Student: What is the target?

Tutor: The UPF0102 protein DFJ65_1685 from Dermacoccaceae, or possibly one domain of it. The site spans helices, strands and loops, mixing hydrophobic and charged side chains.

Student: Here is the target sequence: MDEEMTRHRRSLGAQGEEIAADYLRSLDWSLLERNWRCNEGELDMIAYDCETGAVVAVEVKTRNTAHFGRPVEHVGQDKIDRVHRLVRRWLYEQGLFAREVRVDLIGIVLVDDAVVDLEHLRDIA

And the starting 66-residue minibinder: MKKYSPEEKEILFEMSSAFFSREFAKLEKRLAKAKKTDPEKARQTERDMDALAQFAEQTYEDIERR

In silico complex, binder last:
């Protein structure tokens, strides 16, 4: 199987985003958008959380350290506010509505193509 | 809550329907491939389709109410 070589060719961030996508699918969430861009910024992922009915912007941070630790100890409020505005813009452009909008963070530690840690911080706004 | 004219609702319905059609098409391709090689992934894809259908129903209800 050529799966390990394919992972080796992808960037760390792309590997982390695929792992995050698989994790979100394991929660039975629907992935609605990935790597969306507009003139005001970018979003890593947008998903629908069917348990709460929320549309969730999910930001993914991936590190390749061997040390167990939080990938991000601080996410700036300006970034969180921008992500909130961007997901609402995305909804408008698609003709969609959300009864609740949320911003989540997924932190992944990936060592030698193995997931050493995955942390899902819900509603970081 | 903003109210929409019948014409505005039709546009929103057309936009959202196009979005959901594209997303369902992606999942249908994934499902067909997974059914051949990976039954667990096929079941996961079906659950993803169920969640997407729920979001679509919610969206259409919200358009009608506004």
């Amino acid at each position: 199987m050529d799966e390990e070589m394919t992972r080796h060719r992808r960037s760390l961030g792309a590997q982390g985003e695929e792992i995050a996508a698989d994790y979100l699918r394991s929660l039975d969430w629907s992935l609605l958008e990935r790597n969306w861009r507009c003139n005001e910024g970018e979003l890593d992922m947008i998903a629908y959380d069917c348990e709460t009915g929320a549309v969730v912007a999910v930001e993914v941070k991936t590190r390749n350290t061997a040390h167990f630790g939080r990938p991000v100890e601080h996410v700036g409020q300006d970034k969180i506010d921008r992500v909130h505005r961007l997901v609402r813009r995305w909804l408008y452009e698609q003709g969609l509505f959300a009864r609740e909008v949320r911003v989540d963070l997924i932190g992944i530690v990936l060592v030698d193509d193995a997931v050493v840690d995955l942390e899902h911080l819900r509603d970081i706004a | 809550m903003k109210k929409y004219s019948p014409e505005e609702k039709e546009i929103l319905f057309e936009m959202s329907s196009a979005f959901f059609s594209r997303e369902f098409a992606k999942l249908e391709k994934r499902l067909a491939k997974a059914k051949k090689t990976d039954p667990e992934k096929a079941r996961q894809t079906e659950r993803d389709m169920d969640a997407l259908a729920q979001f679509a129903e919610q969206t259409y209800e919200d358009i009608e109410r506004r």

Tutor: Every structure and binding outcome here is computed rather than measured. Mutations are always in the binder, and each mutant is compared with the template, the best design so far.

Student: In helix 2, Gln58 hydrogen-bonds to target Tyr48 and lies against Arg99. Is Gln58 to Phe predicted to bind better, worse or the same?

Tutor: Better, and it becomes the template. The ring contacts target Phe97, Ala98 and Arg99, and binder Thr59 gains a hydrogen bond to the Phe97 backbone. Covering this loop apparently outweighs losing the Tyr48 bond and the binder's salt bridges to Arg99.

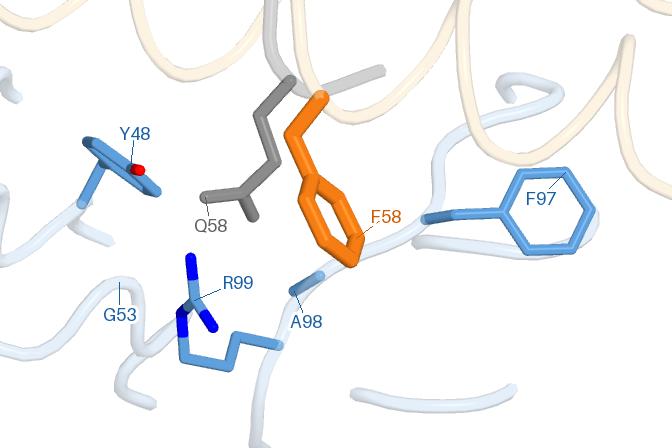
Gln58 to Phe near target Tyr48, Phe97, Ala98 and Arg99, with the old side chain gray, the new one orange and target residues blue. Here and below, any dashes link polar atoms that lie close in one sampled model; the text goes by what most predictions agree on, which may be fewer bonds.

Student: Binder Phe55 nestles among target Leu32, Tyr48, Val55, Leu96 and Ala98. Does Phe55 to Trp, with Phe58 to Asn, strengthen or weaken binding?

Tutor: It is predicted to weaken it greatly, leaving no reliable docking position. Tryptophan may crowd that hydrophobic patch while asparagine uncovers the loop, but their effects cannot be separated.

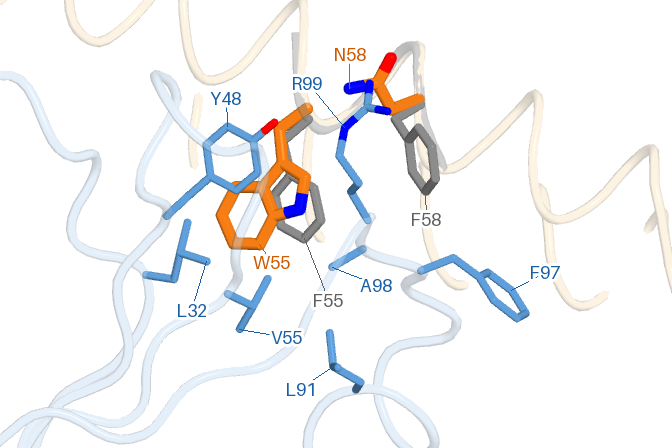
Phe55 to Trp and Phe58 to Asn, overlaid on the earlier pose, near target Leu32, Tyr48, Val55 and Phe97.

Student: Binder Arg66, like Phe58, touches target Phe97. Does Phe58 to Ser plus Arg66 to Gln damage binding?

Tutor: It does; predicted binding suffers badly. Ser58 only grazes target Tyr48 and Arg99, Gln66 hardly reaches Phe97, and binder Gln54 loses Tyr48. The shorter side chains probably leave the loop exposed.

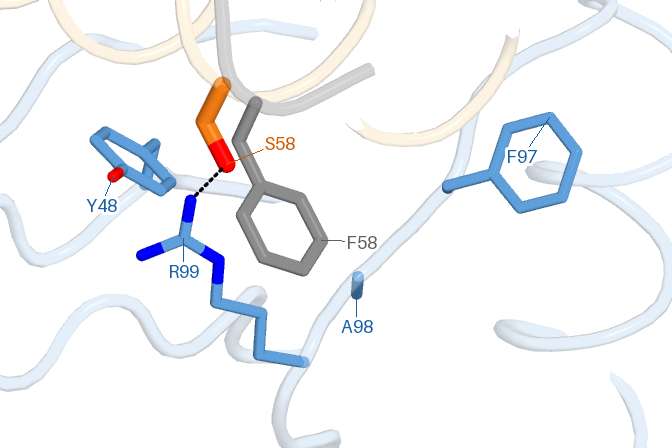
Phe58 to Ser near target Tyr48, Phe97, Ala98 and Arg99.

Student: In helix 1, Phe19 contacts target Leu32, Trp90, Gln94 and Leu96. Does Phe19 to Leu, with Arg66 to Asp beside target Phe97, tighten or loosen the modelled complex?

Tutor: It loosens it so much that the binder's placement is uncertain. Leucine may underfill the patch, and a short acid may suit Phe97 poorly.

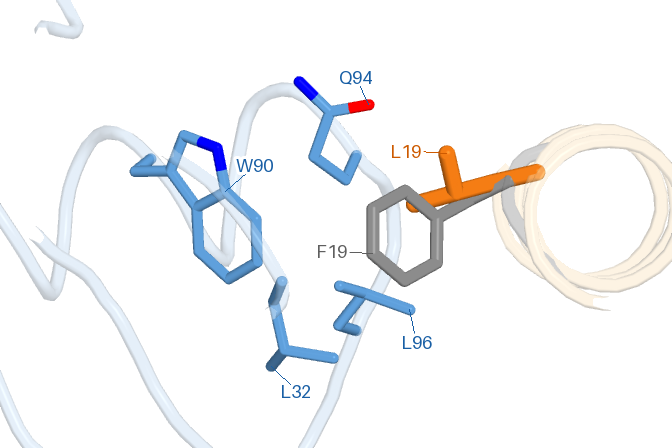
Phe19 to Leu, overlaid on the earlier pose, near target Leu32, Trp90, Gln94 and Leu96.

Student: Tyr4, in a binder loop, and Asp62, in helix 2, both touch target Phe97. How would you rate Tyr4 to Phe plus Asp62 to Glu for predicted affinity?

Tutor: Positive, most likely, and this mutant is the new template. Both residues still touch Phe97, so the contacts don't explain the gain. Shedding a hydroxyl and adding a methylene could each suit an aromatic neighbor.

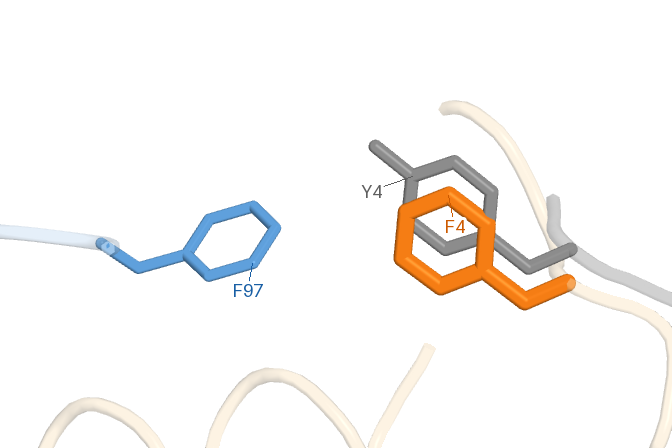
Tyr4 to Phe beside target Phe97.

Student: Binder Met15 rests on target Glu93, Gln94 and Gly95, and binder Asp48 hydrogen-bonds to target Ser30. Is Met15 to Gln plus Asp48 to Asn better, worse or the same?

Tutor: About the same in the prediction, so the template stays. Gln15 merely brushes target Tyr92 through Gly95, and Asn48 bonds to the Asp28 backbone instead. These positions seem to accept neutral polar residues.

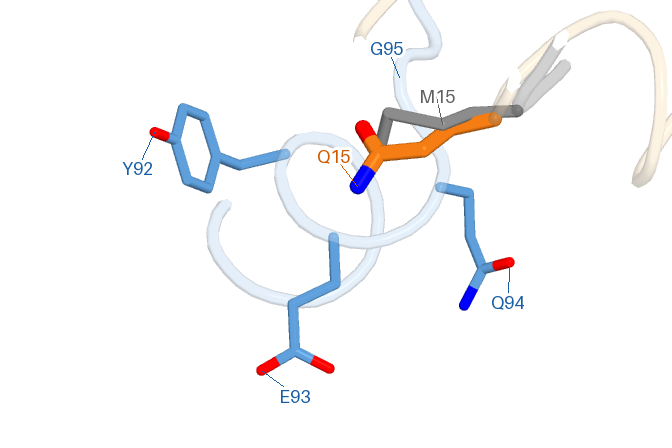
Met15 to Gln near target Tyr92, Glu93, Gln94 and Gly95.

Student: Does Asp48 to Gln, at that Ser30 contact, with Phe58 to Leu, on the target's Phe97 loop, strengthen or weaken binding?

Tutor: Neither; predicted binding stays about the same, and neither mutation is kept. Gln48 touches target Arg25 and Asp28 and hydrogen-bonds to the Arg25 backbone, while Leu58 leans on target Tyr48. Another hydrophobic residue may serve at 58, or Gln48 may offset a loss.

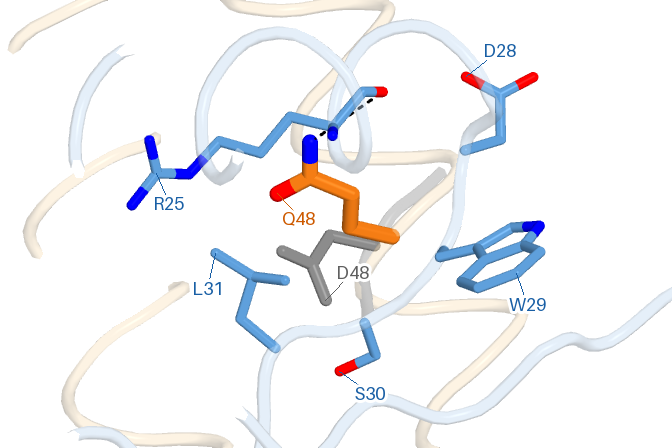
Asp48 to Gln near target Arg25, Asp28 and Ser30.

Student: Binder Phe4 and Phe58 both meet target Phe97. Does Phe4 to Tyr plus Phe58 to Asn damage binding?

Tutor: It does; predicted binding suffers. Tyr4 keeps its contact, and Asn58 hydrogen-bonds to target Tyr48 and Arg99, but binder Phe55 loses Ala98. Those bonds seem a poor trade for hydrophobic cover, though Tyr4 may share the blame.

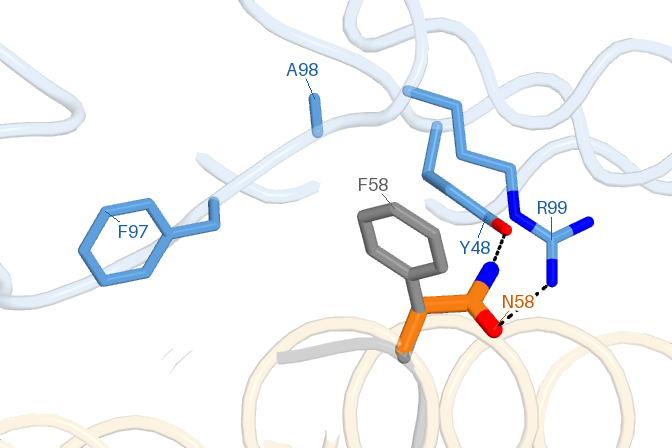
Phe58 to Asn near target Tyr48, Phe97, Ala98 and Arg99.

Student: Binder Gln54 hydrogen-bonds to target Tyr48 and the Cys50 backbone. Does Gln54 to Ile, with Phe19 to Leu by target Trp90, tighten or loosen the modelled complex?

Tutor: It loosens it. Leu19 keeps target Trp90, Gln94 and Leu96 but loses Leu32. Ile54 cannot make those hydrogen bonds and scarcely reaches either partner. Either loss could matter, and a new salt bridge from binder Arg22 to target Glu33 doesn't rescue the mutant.

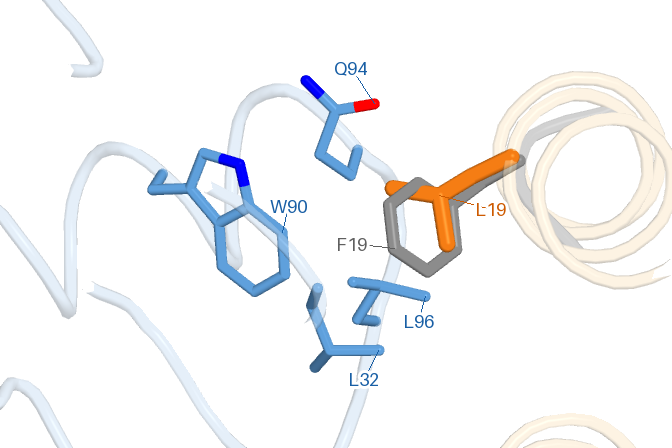
Phe19 to Leu near target Leu32, Trp90, Gln94 and Leu96.

Student: Ile11, in helix 1, has no lasting target contact. How does Ile11 to Val rate for predicted affinity?

Tutor: Null, most likely, so the template stands. Valine makes no steady contact either, which probably explains it. Binder Gln54 loses its bond to the target's Cys50 backbone without evident cost.

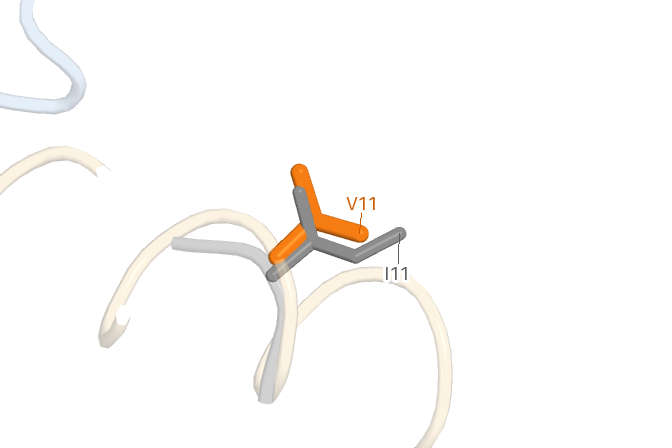
Ile11 to Val, with no target residue close enough to draw.

Student: Binder Arg47 forms a salt bridge with target Asp28. Is Arg47 to Asn better, worse or the same?

Tutor: Predicted to be about the same, and it isn't carried forward. Asn47 still touches Asp28 and hydrogen-bonds to it, so a polar partner seems sufficient without the charge.

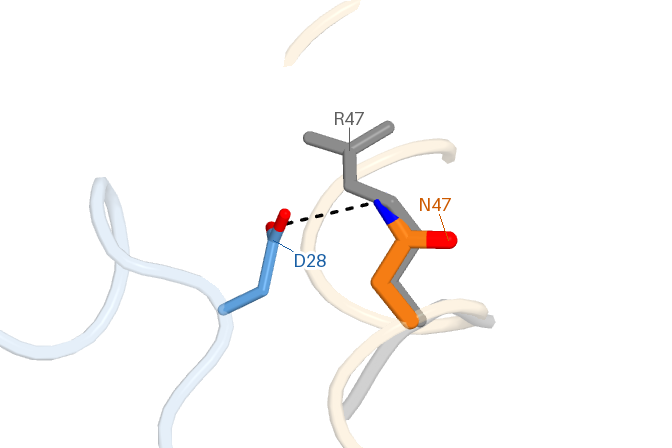
Arg47 to Asn beside target Asp28.

Student: Gln44, in helix 2, lies against target Arg25. Does Gln44 to Met strengthen or weaken binding?

Tutor: It is predicted to weaken it. Met44 still touches Arg25, so the local contact doesn't explain this. Farther along the helix, binder Gln54 loses target Tyr48 and its Cys50 backbone bond, which may reflect a shift in docking.

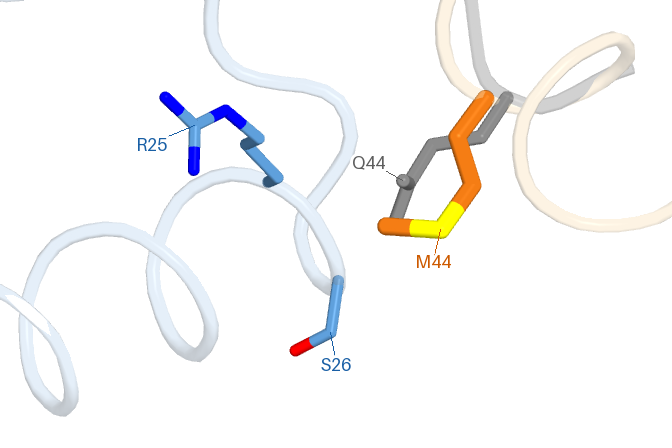
Gln44 to Met near target Arg25 and Ser26.

Student: Binder Ile63 touches target Phe97. Does Ile63 to Asn damage binding?

Tutor: It doesn't; predicted binding is stable, and the template is unchanged. Asn63 keeps the contact, while small gains along helix 1 accompany small losses along helix 2. This position apparently need not be hydrophobic.

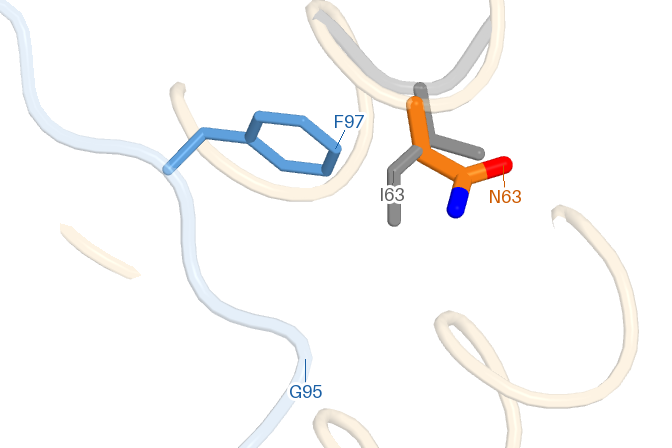
Ile63 to Asn near target Gly95 and Phe97.

Student: Take Phe19 to Thr, against target Leu32 and Trp90, with Asp48 to Leu, at target Ser30. Does the modelled complex tighten or loosen?

Tutor: It loosens drastically, and no dependable arrangement emerges. Threonine is probably too small and polar for that patch, and leucine gives up the hydrogen bonding that Asp, Asn and Gln offer at 48.

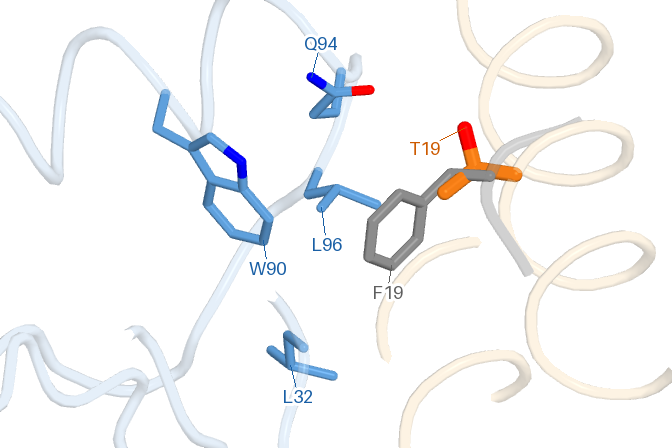
Phe19 to Thr, overlaid on the earlier pose, near target Leu32, Trp90, Gln94 and Leu96.

Student: In helix 1, Leu12 skims target Gly95, and Ser16 skims Gln94 through Leu96. How do Leu12 to Glu and Ser16 to Val together rate for predicted affinity?

Tutor: Strongly negative, most likely. Both now press against Gly95, which binder Met15 loses, while binder Asp48 leaves target Ser30 and sits near the like-charged Asp28. Added charge or branching at this close approach may displace the binder.

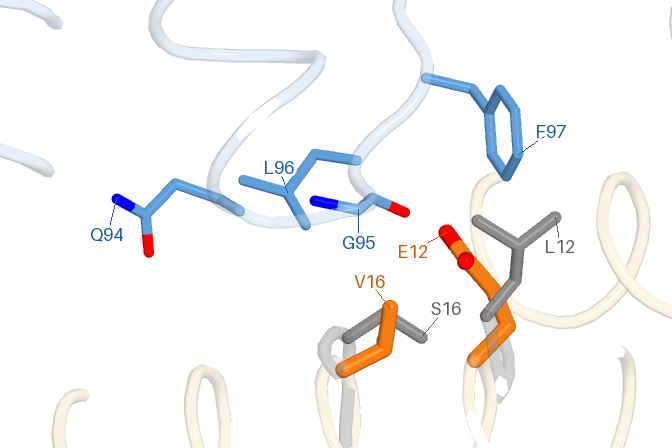
Ser16 to Val and Leu12 to Glu near target Gln94, Gly95, Leu96 and Phe97.

Student: Binder Phe58 covers target Phe97, Ala98 and Arg99. Is Phe58 to Gln alone better, worse or the same?

Tutor: Worse, by prediction. Gln58 hydrogen-bonds to target Tyr48 and the Gly53 backbone and touches Arg99, but leaves Phe97 and Ala98. This isolates position 58 and again suggests that hydrophobic cover is worth more there than hydrogen bonds.

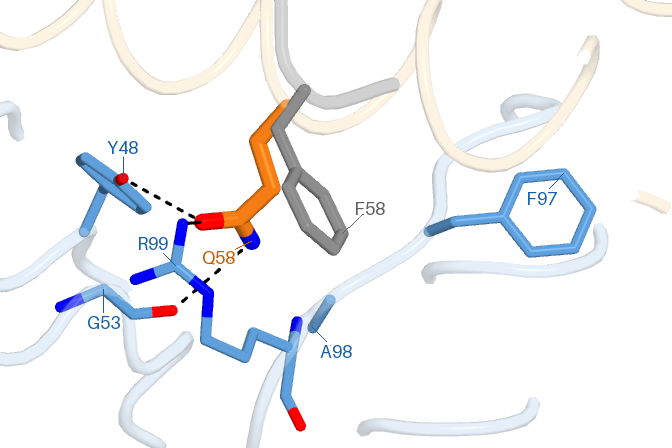
Phe58 to Gln near target Tyr48, Gly53, Phe97, Ala98 and Arg99.

Student: Which design is best overall?

Tutor: The template carrying Gln58 to Phe, Tyr4 to Phe and Asp62 to Glu. It is predicted to bind far better than the start, with a confidently modelled interface.

Its sequence is: MKKFSPEEKEILFEMSSAFFSREFAKLEKRLAKAKKTDPEKARQTERDMDALAQFAEFTYEEIERR

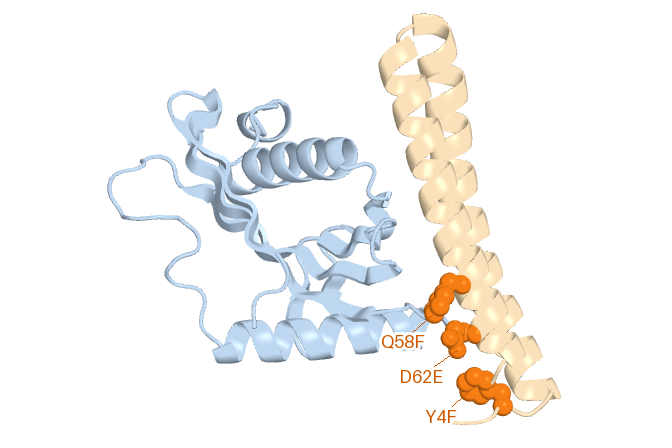
The final complex, with the target pale blue, the binder pale orange and side chains that differ from the start as orange spheres.

Student: What does this target want from a binder?

Tutor: The predictions favor hydrophobic cover from target Leu32 and Trp90 across to the Leu96 to Arg99 loop. Phe at binder position 58 has the clearest support. Phe19 and Phe55 look central too, although neither was changed alone. Around target Phe97, the favored set includes binder Phe4, Glu62 and Arg66.

Toward the edges, the predictions favor polar residues on the binder: Gln54 facing target Tyr48, Gln rather than Met at 44, and hydrogen-bonding side chains at 47 and 48. Positions 11, 15 and 63 tolerate the changes tried. Avoid polar residues at 58 and, more tentatively, smaller ones at 19, Trp at 55, and added charge or bulk against target Gly95.